Client: My target is a BFN domain-containing protein from unclassified Halobacteriales, with this sequence: MGASIDAVRVAGTPEGPVPVVVLGVEDEDDVVPIFIGFDEAASIARGLEAAPSPRPFTHDLTLDIVEELGGRVDRVVVAAIEDSTYIADLHLDTPRDGIVVDARPSDSLALAARTSAPVEVTEAVFESGREPADEFADLERLREIESLPDA
The starting design is a 67-residue minibinder: MSYVEKMREKHLKYLDILEKRGDKKYDKYKKYFDKLIEKAYQEKSSKKVKKKLYIFYIFLKQKVINQ

Backbone model:
């Protein structure tokens, strides 16, 4: 199912404020929210804003390495739950062939945000993770600026 | 059954799973839940309290299903 990174927001939880990446799904009113860490959320948010940073994220270095090897990010699929954790398939085009790398959704989405690569979710992920979009729409957006607590 | 009562049952289902698994966070989540559900009973018409209850439910669901 075609998807997009609609927002990175912050929710109040027993752990304190926790970032949530909100995935919109094509032709669906429901979204897939995924709770992630602050460092991961900051990287996704920076990629979406295309904002330059004096300190590159690991995801910037990762893309530089992929590009120097002649590759590119083809697409990201949030594919399954393994050991009660979402996983993503990171599809890369390389000079030899297409390859698929198992990755955390947060890392794959950070790369997709920087490259505008297509994002997908499987039907299984959507059915298990779908939530009403309006429950997340009024949560405060994660700002990449220093208002965030340090990890 | 009221909205708050339905949400209480949904939360307790996932909290029970975490307890049976021996999840180290169970005591913290149970304390947070107990305070939140008490406030939800006192403020049944509050959209703010209902939103917090729903968000915590999704957080619990993700902890149970995804961990």
């Amino acid at each position: 199912m075609g998807a997009s990174i609609d927002a990175v927001r912050v929710a109040g939880t027993p752990e304190g404020p926790v970032p949530v990446v909100v995935l919109g799904v094509e032709d669906e009113d429901d979204v897939v929210p995924i709770f992630i860490g602050f460092d991961e959320a900051a990287s996704i948010a920076r990629g979406l804003e295309a904002a330059p940073s004096p300190r590159p994220f690991t995801h910037d270095l990762t893309l530089d390495i992929v590009e120097e090897l002649g590759g590119r990010v083809d697409r990201v699929v949030v594919a399954a739950i393994e050991d009660s954790t979402y996983i993503a398939d990171l599809h890369l085009d390389t000079p030899r062939d297409g390859i698929v790398v198992d990755a955390r959704p947060s890392d794959s989405l950070a790369l997709a945000a920087r490259t505008s690569a297509p994002v997908e979710v499987t039907e299984a992920v959507f059915e298990s993770g779908r939530e009403p979009a309006d429950e997340f729409a009024d949560l405060e957006r994660l700002r990449e600026i220093e208002s965030l607590p340090d990890a | 059954m009221s909205y708050v009562e339905k949400m209480r049952e949904k939360h307790l289902k996932y909290l029970d799973i975490l307890e049976k698994r021996g999840d180290k966070k169970y005591d913290k989540y149970k304390k947070y839940f107990d305070k939140l559900i008490e406030k939800a009973y006192q403020e049944k018409s509050s959209k703010k309290v209902k939103k917090k209850l729903y968000i915590f439910y999704i957080f619990l669901k993700q902890k149970v299903i995804n961990q």
Where do they meet?

Consultant: The structures and outcomes here all come from computed models of the complex, not from measurements. The binder's third helix lies across the target's Phe35 and a stretch including Glu131, Glu135 and Phe136. Its second helix helps cover the target's Thr13–Pro14–Glu15 loop, and its tail reaches Ile81 and Ser84. Changes are numbered on the binder, and each variant is compared with the current lead, initially the starting design.

Client: Would Lys25Leu + Gln67Met be a predicted step backward?

Consultant: No, more like standing still, so neither change is kept. Leucine gives up loop residue Lys25's salt bridge to the target's Glu15, and Met67 loses the tail's backbone hydrogen bond with Ser84. Both links may be dispensable, as exposed polar contacts that compete with water often are.

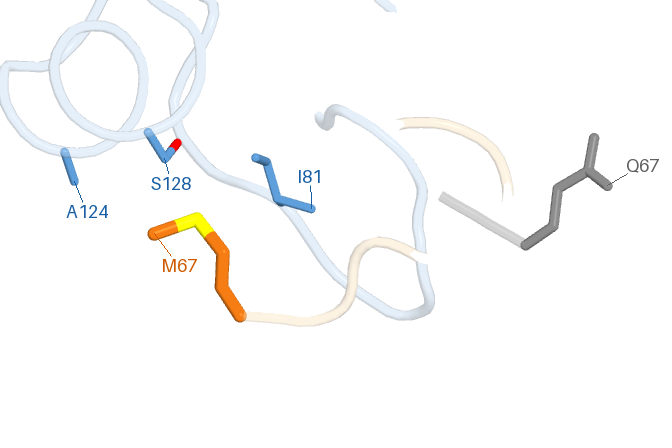
Gln67Met near the target's Ile81, Ala124 and Ser128, with the old binder laid onto the new pose, the old side chain gray, the new one orange and target residues blue. In every panel, a dashed line is a polar contact in that particular model; a bond that most other predictions lack is treated as absent in the text.

Client: Predict the effect of Tyr32Met + Lys61Thr on complex formation.

Consultant: It is predicted to be strongly disfavoured. In the current lead, Tyr32 in the second helix rests against the target's Thr13 and Pro14, while Lys61 in the third bonds to Ser128's backbone and pairs with Glu131. The variant has no reliable placement. Losing either the ring or the long, charged side chain could be responsible.

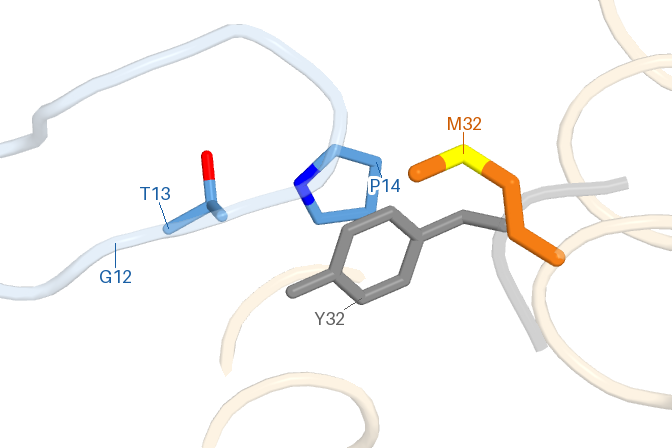
Tyr32Met beside the target's Gly12, Thr13 and Pro14.

Client: Say whether Tyr57Lys + Ile65Met raises predicted binding.

Consultant: It does, and this becomes the current lead. In the tail, Met65 keeps isoleucine's contact with the target's Ile81, also reaches Tyr86, and adds backbone hydrogen bonding with Ser84. A longer, flexible side chain may settle better there. Position 57 has no lasting contact either way, though lysine's charge could suit this acidic target, so the credit cannot be assigned.

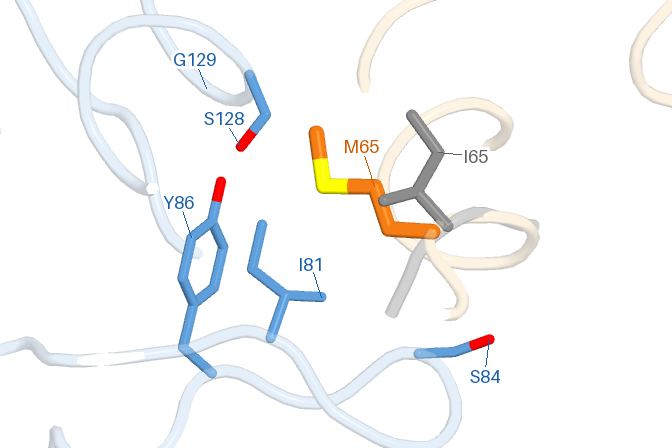
Ile65Met among the target's Ile81, Ser84 and Tyr86.

Client: If I introduce Phe59Val + Lys61Val, what happens to modelled binding?

Consultant: It falls sharply, and the models cannot settle on a pose. The binder's Phe59 spans the target's Thr13, Pro14, Glu15 and Phe35, a reach valine lacks. Valine at 61 cannot reproduce lysine's bonds to Ser128 and Glu131. Either loss could matter.

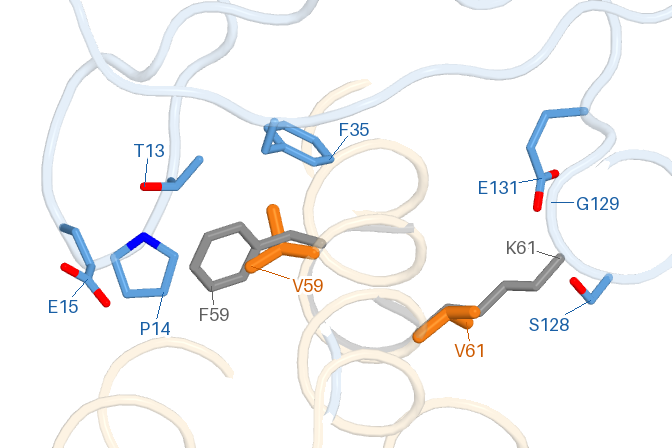
Phe59Val + Lys61Val laid onto the earlier design's pose, near the target's Pro14, Phe35, Ser128 and Glu131.

Client: Is Phe59Met + Gln62Thr expected to increase affinity?

Consultant: No, a large decrease is expected, again without a dependable pose. Methionine is hydrophobic but lacks Phe59's flat face. The binder's Gln62 hydrogen-bonds to the backbone of the target's Phe35 and leans on Phe35 and Tyr86, and threonine is probably too short for that. The two effects cannot be separated.

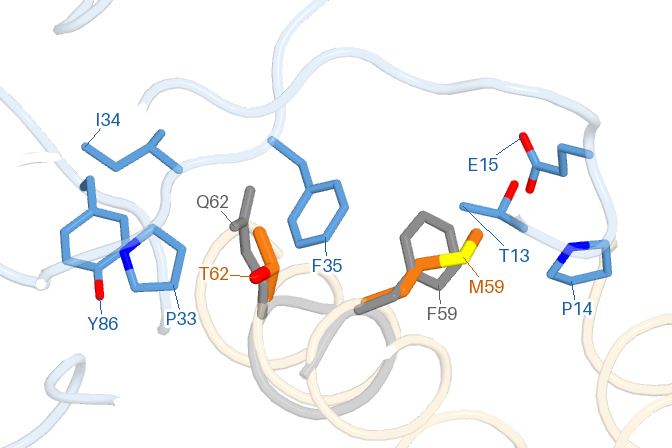
Phe59Met + Gln62Thr near the target's Pro14, Phe35 and Tyr86.

Client: Would Lys28Arg + Ile55Tyr set the binder back in the predictions?

Consultant: Yes, modelled binding worsens greatly, and the variant's placement is uncertain. Lys28, in the second helix, only grazes the target's Pro14 and Glu15 in the current lead, whereas Ile55, in the third, sits against Phe136. A bulky tyrosine may crowd that spot, though arginine could share the blame.

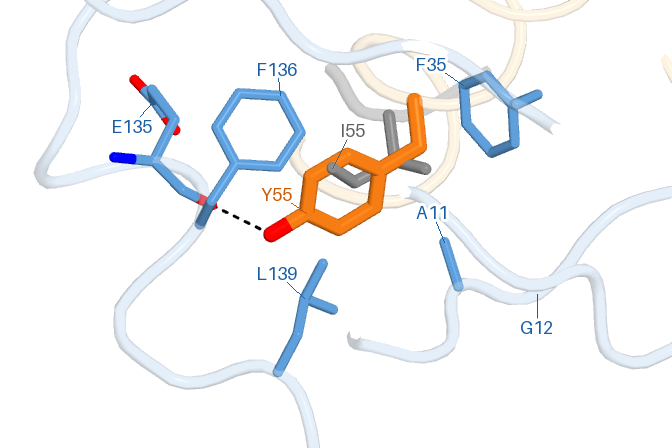
Ile55Tyr near the target's Phe35, Phe136 and Leu139.

Client: What do you predict for complex formation with Lys28Gly + Met65Gln?

Consultant: It is essentially unaffected, and the current lead stays. Gly28 just brushes the target's Pro14. Gln65 touches Ser84 but loses methionine's backbone bonds and its contacts with Ile81 and Tyr86. Elsewhere, the binder's Ile55 shifts from Phe136 to Leu139, Phe59 trades Pro14 for Val18, Tyr32 leaves Thr13, and Gln62 bonds to Pro33's backbone. These gains and losses may cancel.

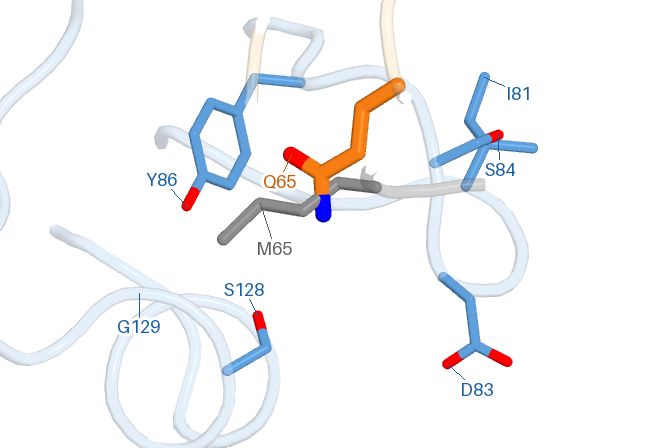
Met65Gln near the target's Ile81, Ser84 and Tyr86.

Client: Does Lys28Leu + Phe56Leu raise predicted binding?

Consultant: It does, and both changes enter the current lead. Leu28 nestles against the target's Pro14, which lysine only skimmed, and Leu56 in the third helix keeps phenylalanine's contact with that proline. Proline's nonpolar ring plausibly suits aliphatic neighbours, although neither change is tested alone.

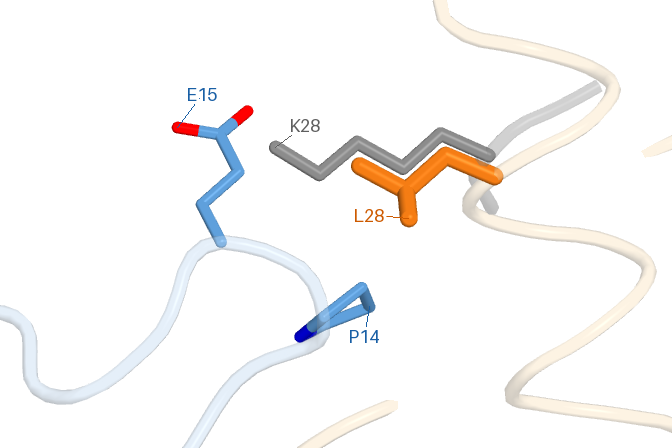
Lys28Leu beside the target's Pro14 and Glu15.

Client: Suppose I introduce Leu28Arg + Ile58Tyr. Where does predicted binding go?

Consultant: It decreases, so the pair is dropped. Arg28 has only glancing contact with the target's Pro14 and Glu15. In the third helix, Tyr58 keeps isoleucine's contacts with Phe35, Glu131 and Phe136 and adds packing and a hydrogen bond at Pro33. However, the binder's Gln62 loses its bond to Phe35's backbone, and Lys51 switches backbone partner from Glu135 to Asp134. The larger ring may displace its neighbours, or the looser cover on Pro14 may be the cost.

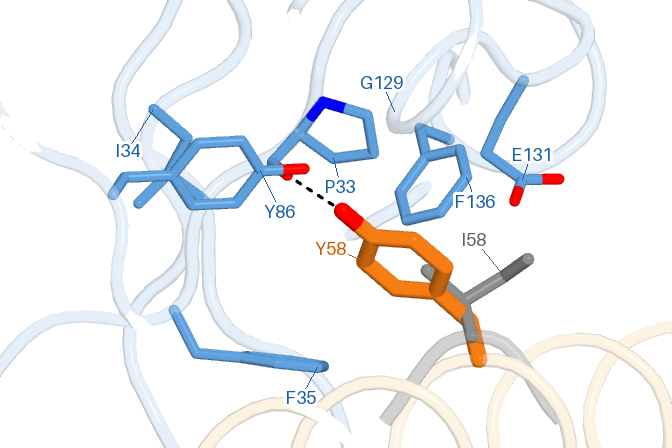
Ile58Tyr among the target's Pro33, Phe35, Glu131 and Phe136.

Client: Should I expect higher affinity from Tyr54Phe + Phe59Val?

Consultant: No, a large drop is expected. In the third helix, Phe54 lies along the target's Glu131, Pro132, Glu135 and Phe136, but lacks the hydroxyl that bonded to Glu131. Val59 keeps Phe35 and loses the Thr13–Glu15 loop. The binder's Leu28 gains Glu15, but Tyr32 slips off Thr13 and Ile55 off Phe136. Every variant replacing Phe59 so far fares badly, suggesting its ring ties the two target surfaces together, though each carries a second change.

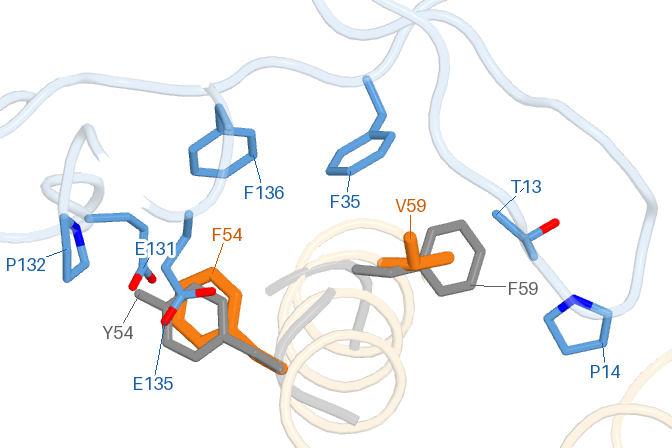
Tyr54Phe + Phe59Val near the target's Pro14, Phe35, Glu131 and Glu135.

Client: Would Lys31Asn + Ile58Val be a step backward in the models?

Consultant: No, a step forward, and it becomes the current lead. Position 31, in the second helix, stays clear of the target. Val58 holds the same Phe35, Glu131 and Phe136 contacts with less bulk, while the binder's Lys57 gains a salt bridge to Glu131 and Lys51 a bond to Asp134's backbone. The smaller side chain may let the helix seat better, which would fit the tyrosine result, but Asn31 could contribute.

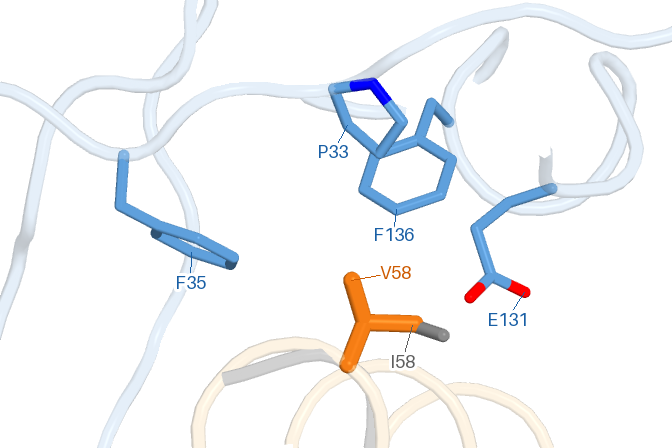
Ile58Val among the target's Pro33, Phe35, Glu131 and Phe136.

Client: Predict how Tyr14Leu + Glu38Asn affects complex formation.

Consultant: It is predicted to be about as favourable as before, so neither is adopted. These positions, in the binder's first and second helices, have no persistent target contact before or after. Removing a ring and a negative charge there apparently matters little.

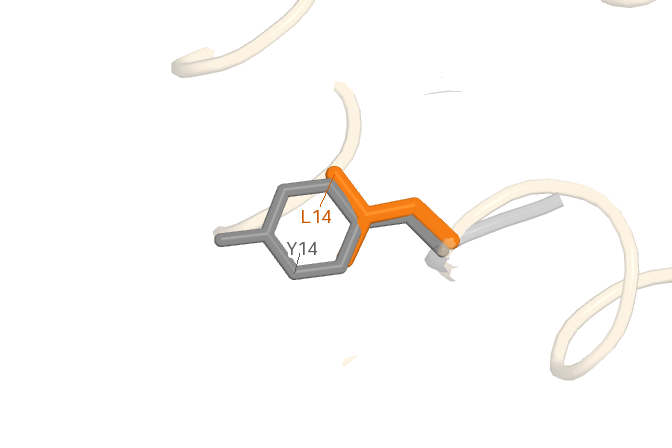
Tyr14Leu, with no target residue close enough to draw.

Client: Tell me whether Glu9Ile + Val49Thr raises computed binding.

Consultant: It doesn't; computed binding is flat, and the current lead stands. The first helix gains a hydrophobic side chain at 9 and the third a hydroxyl at 49, but neither position engages the target in either form.

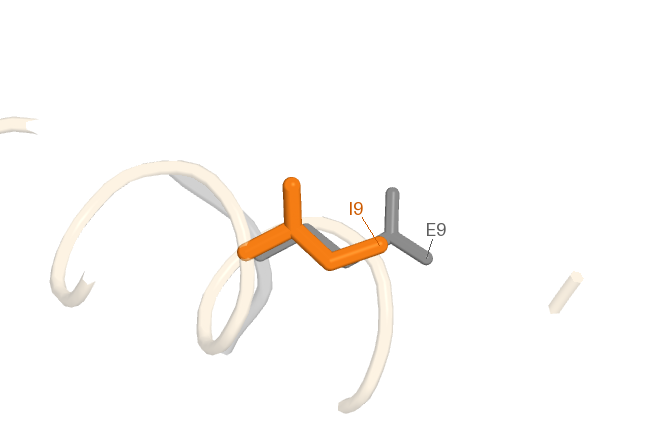
Glu9Ile, with no target residue within drawing range.

Client: With Lys44Gly + Val49Thr, what happens to predicted binding?

Consultant: It stays put, and the pair is left out. Glycine removes a charge and should loosen the loop before the binder's third helix, but position 44, like 49, is off the interface before and after.

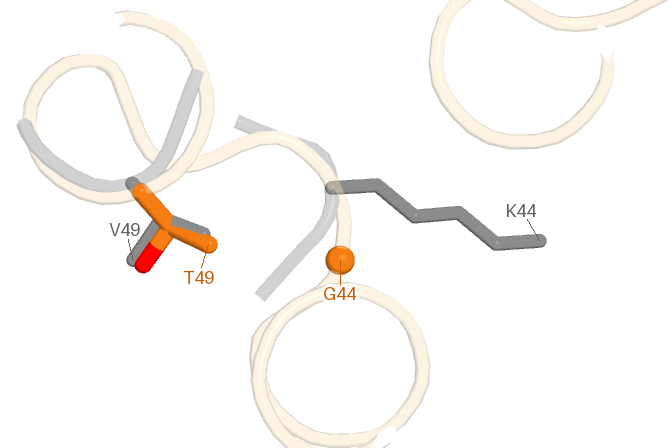
Lys44Gly + Val49Thr, with no target residue near enough to show.

Client: Is an affinity gain expected from Leu12Lys + Tyr14Leu?

Consultant: No real change is expected, so the current lead remains. Both sit in the first helix without engaging the target. Lys12 finds no acidic partner there, suggesting that added positive charge alone is not enough.

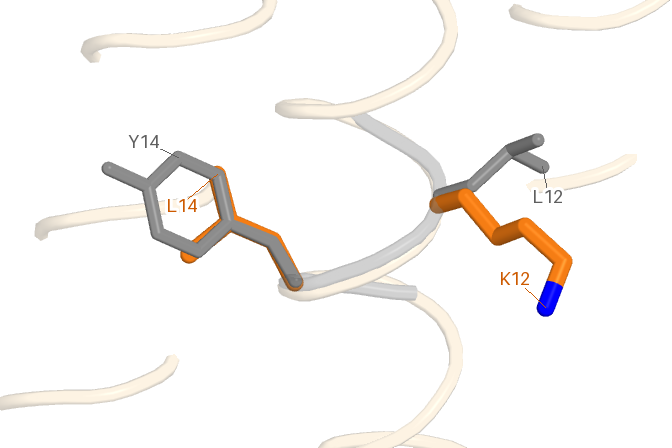
Leu12Lys + Tyr14Leu, with no target residue close enough to appear.

Client: Would Arg21Lys + Leu28Val be a predicted setback?

Consultant: No, it holds level and is not carried forward. Lys21, in the first helix, keeps arginine's charge and its faint contact with the target's Ser84. Val28 still rests on Pro14, so a smaller aliphatic group seems sufficient.

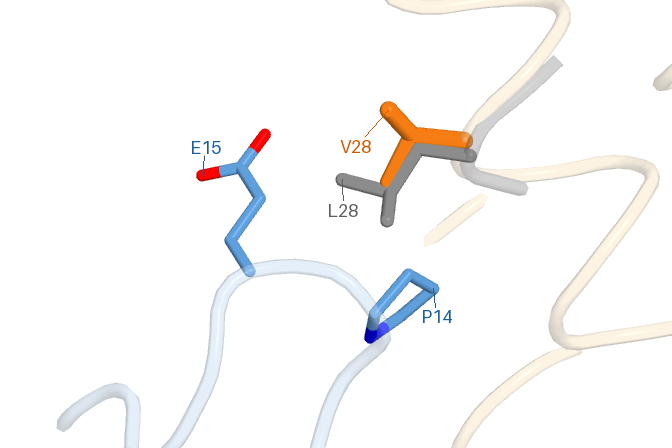
Leu28Val beside the target's Pro14 and Glu15.

Client: What is the prediction for complex formation with Arg8Glu + Tyr41Arg?

Consultant: It is about unchanged, and the current lead is retained. The charge reverses at 8 in the first helix, and a charged group replaces a ring at 41 in the second. Neither the old nor the new side chains hold any contact with the target.

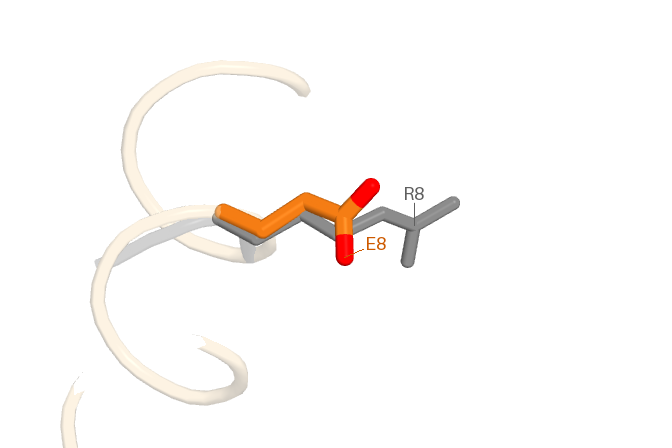
Arg8Glu, with no target residue nearby to draw.

Client: Which design is best overall?

Consultant: The one carrying Lys28Leu + Lys31Asn + Phe56Leu + Tyr57Lys + Ile58Val + Ile65Met. It is predicted to bind far better than the start, with a confidently modelled interface. Its sequence is: MSYVEKMREKHLKYLDILEKRGDKKYDLYKNYFDKLIEKAYQEKSSKKVKKKLYILKVFLKQKVMNQ

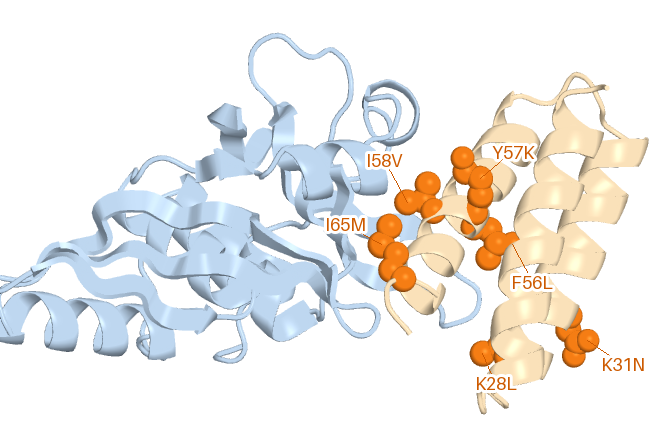
The final complex, with the target pale blue, the binder pale orange and side chains that differ from the start as orange spheres.

Client: So what does this target want from a binder?

Consultant: The predictions favour a nonpolar centre with polar edges, though paired changes make each position's role an inference. On the binder, they favour Phe59 bridging the target's Thr13–Glu15 loop and Phe35, with Tyr29, Tyr32, Leu56 and leucine or valine at 28 around Pro14. Compact aliphatic side chains, Ile55 and Val58, suit the patch at Phe136.

Around that centre, they favour Tyr54's hydroxyl, Lys57 and Lys61 facing the target's Glu131, Lys51 reaching Asp138, and Gln62 bonding to Phe35's backbone. The tail lies along Ser84 and appears more forgiving, accepting methionine or glutamine at 65.

They argue against replacing Phe59, shortening Lys61 or Gln62, removing the tyrosines at 32 or 54, and putting tyrosine at 55 or 58 or arginine at 28. Variants that change only positions away from the target generally leave predicted binding where it is.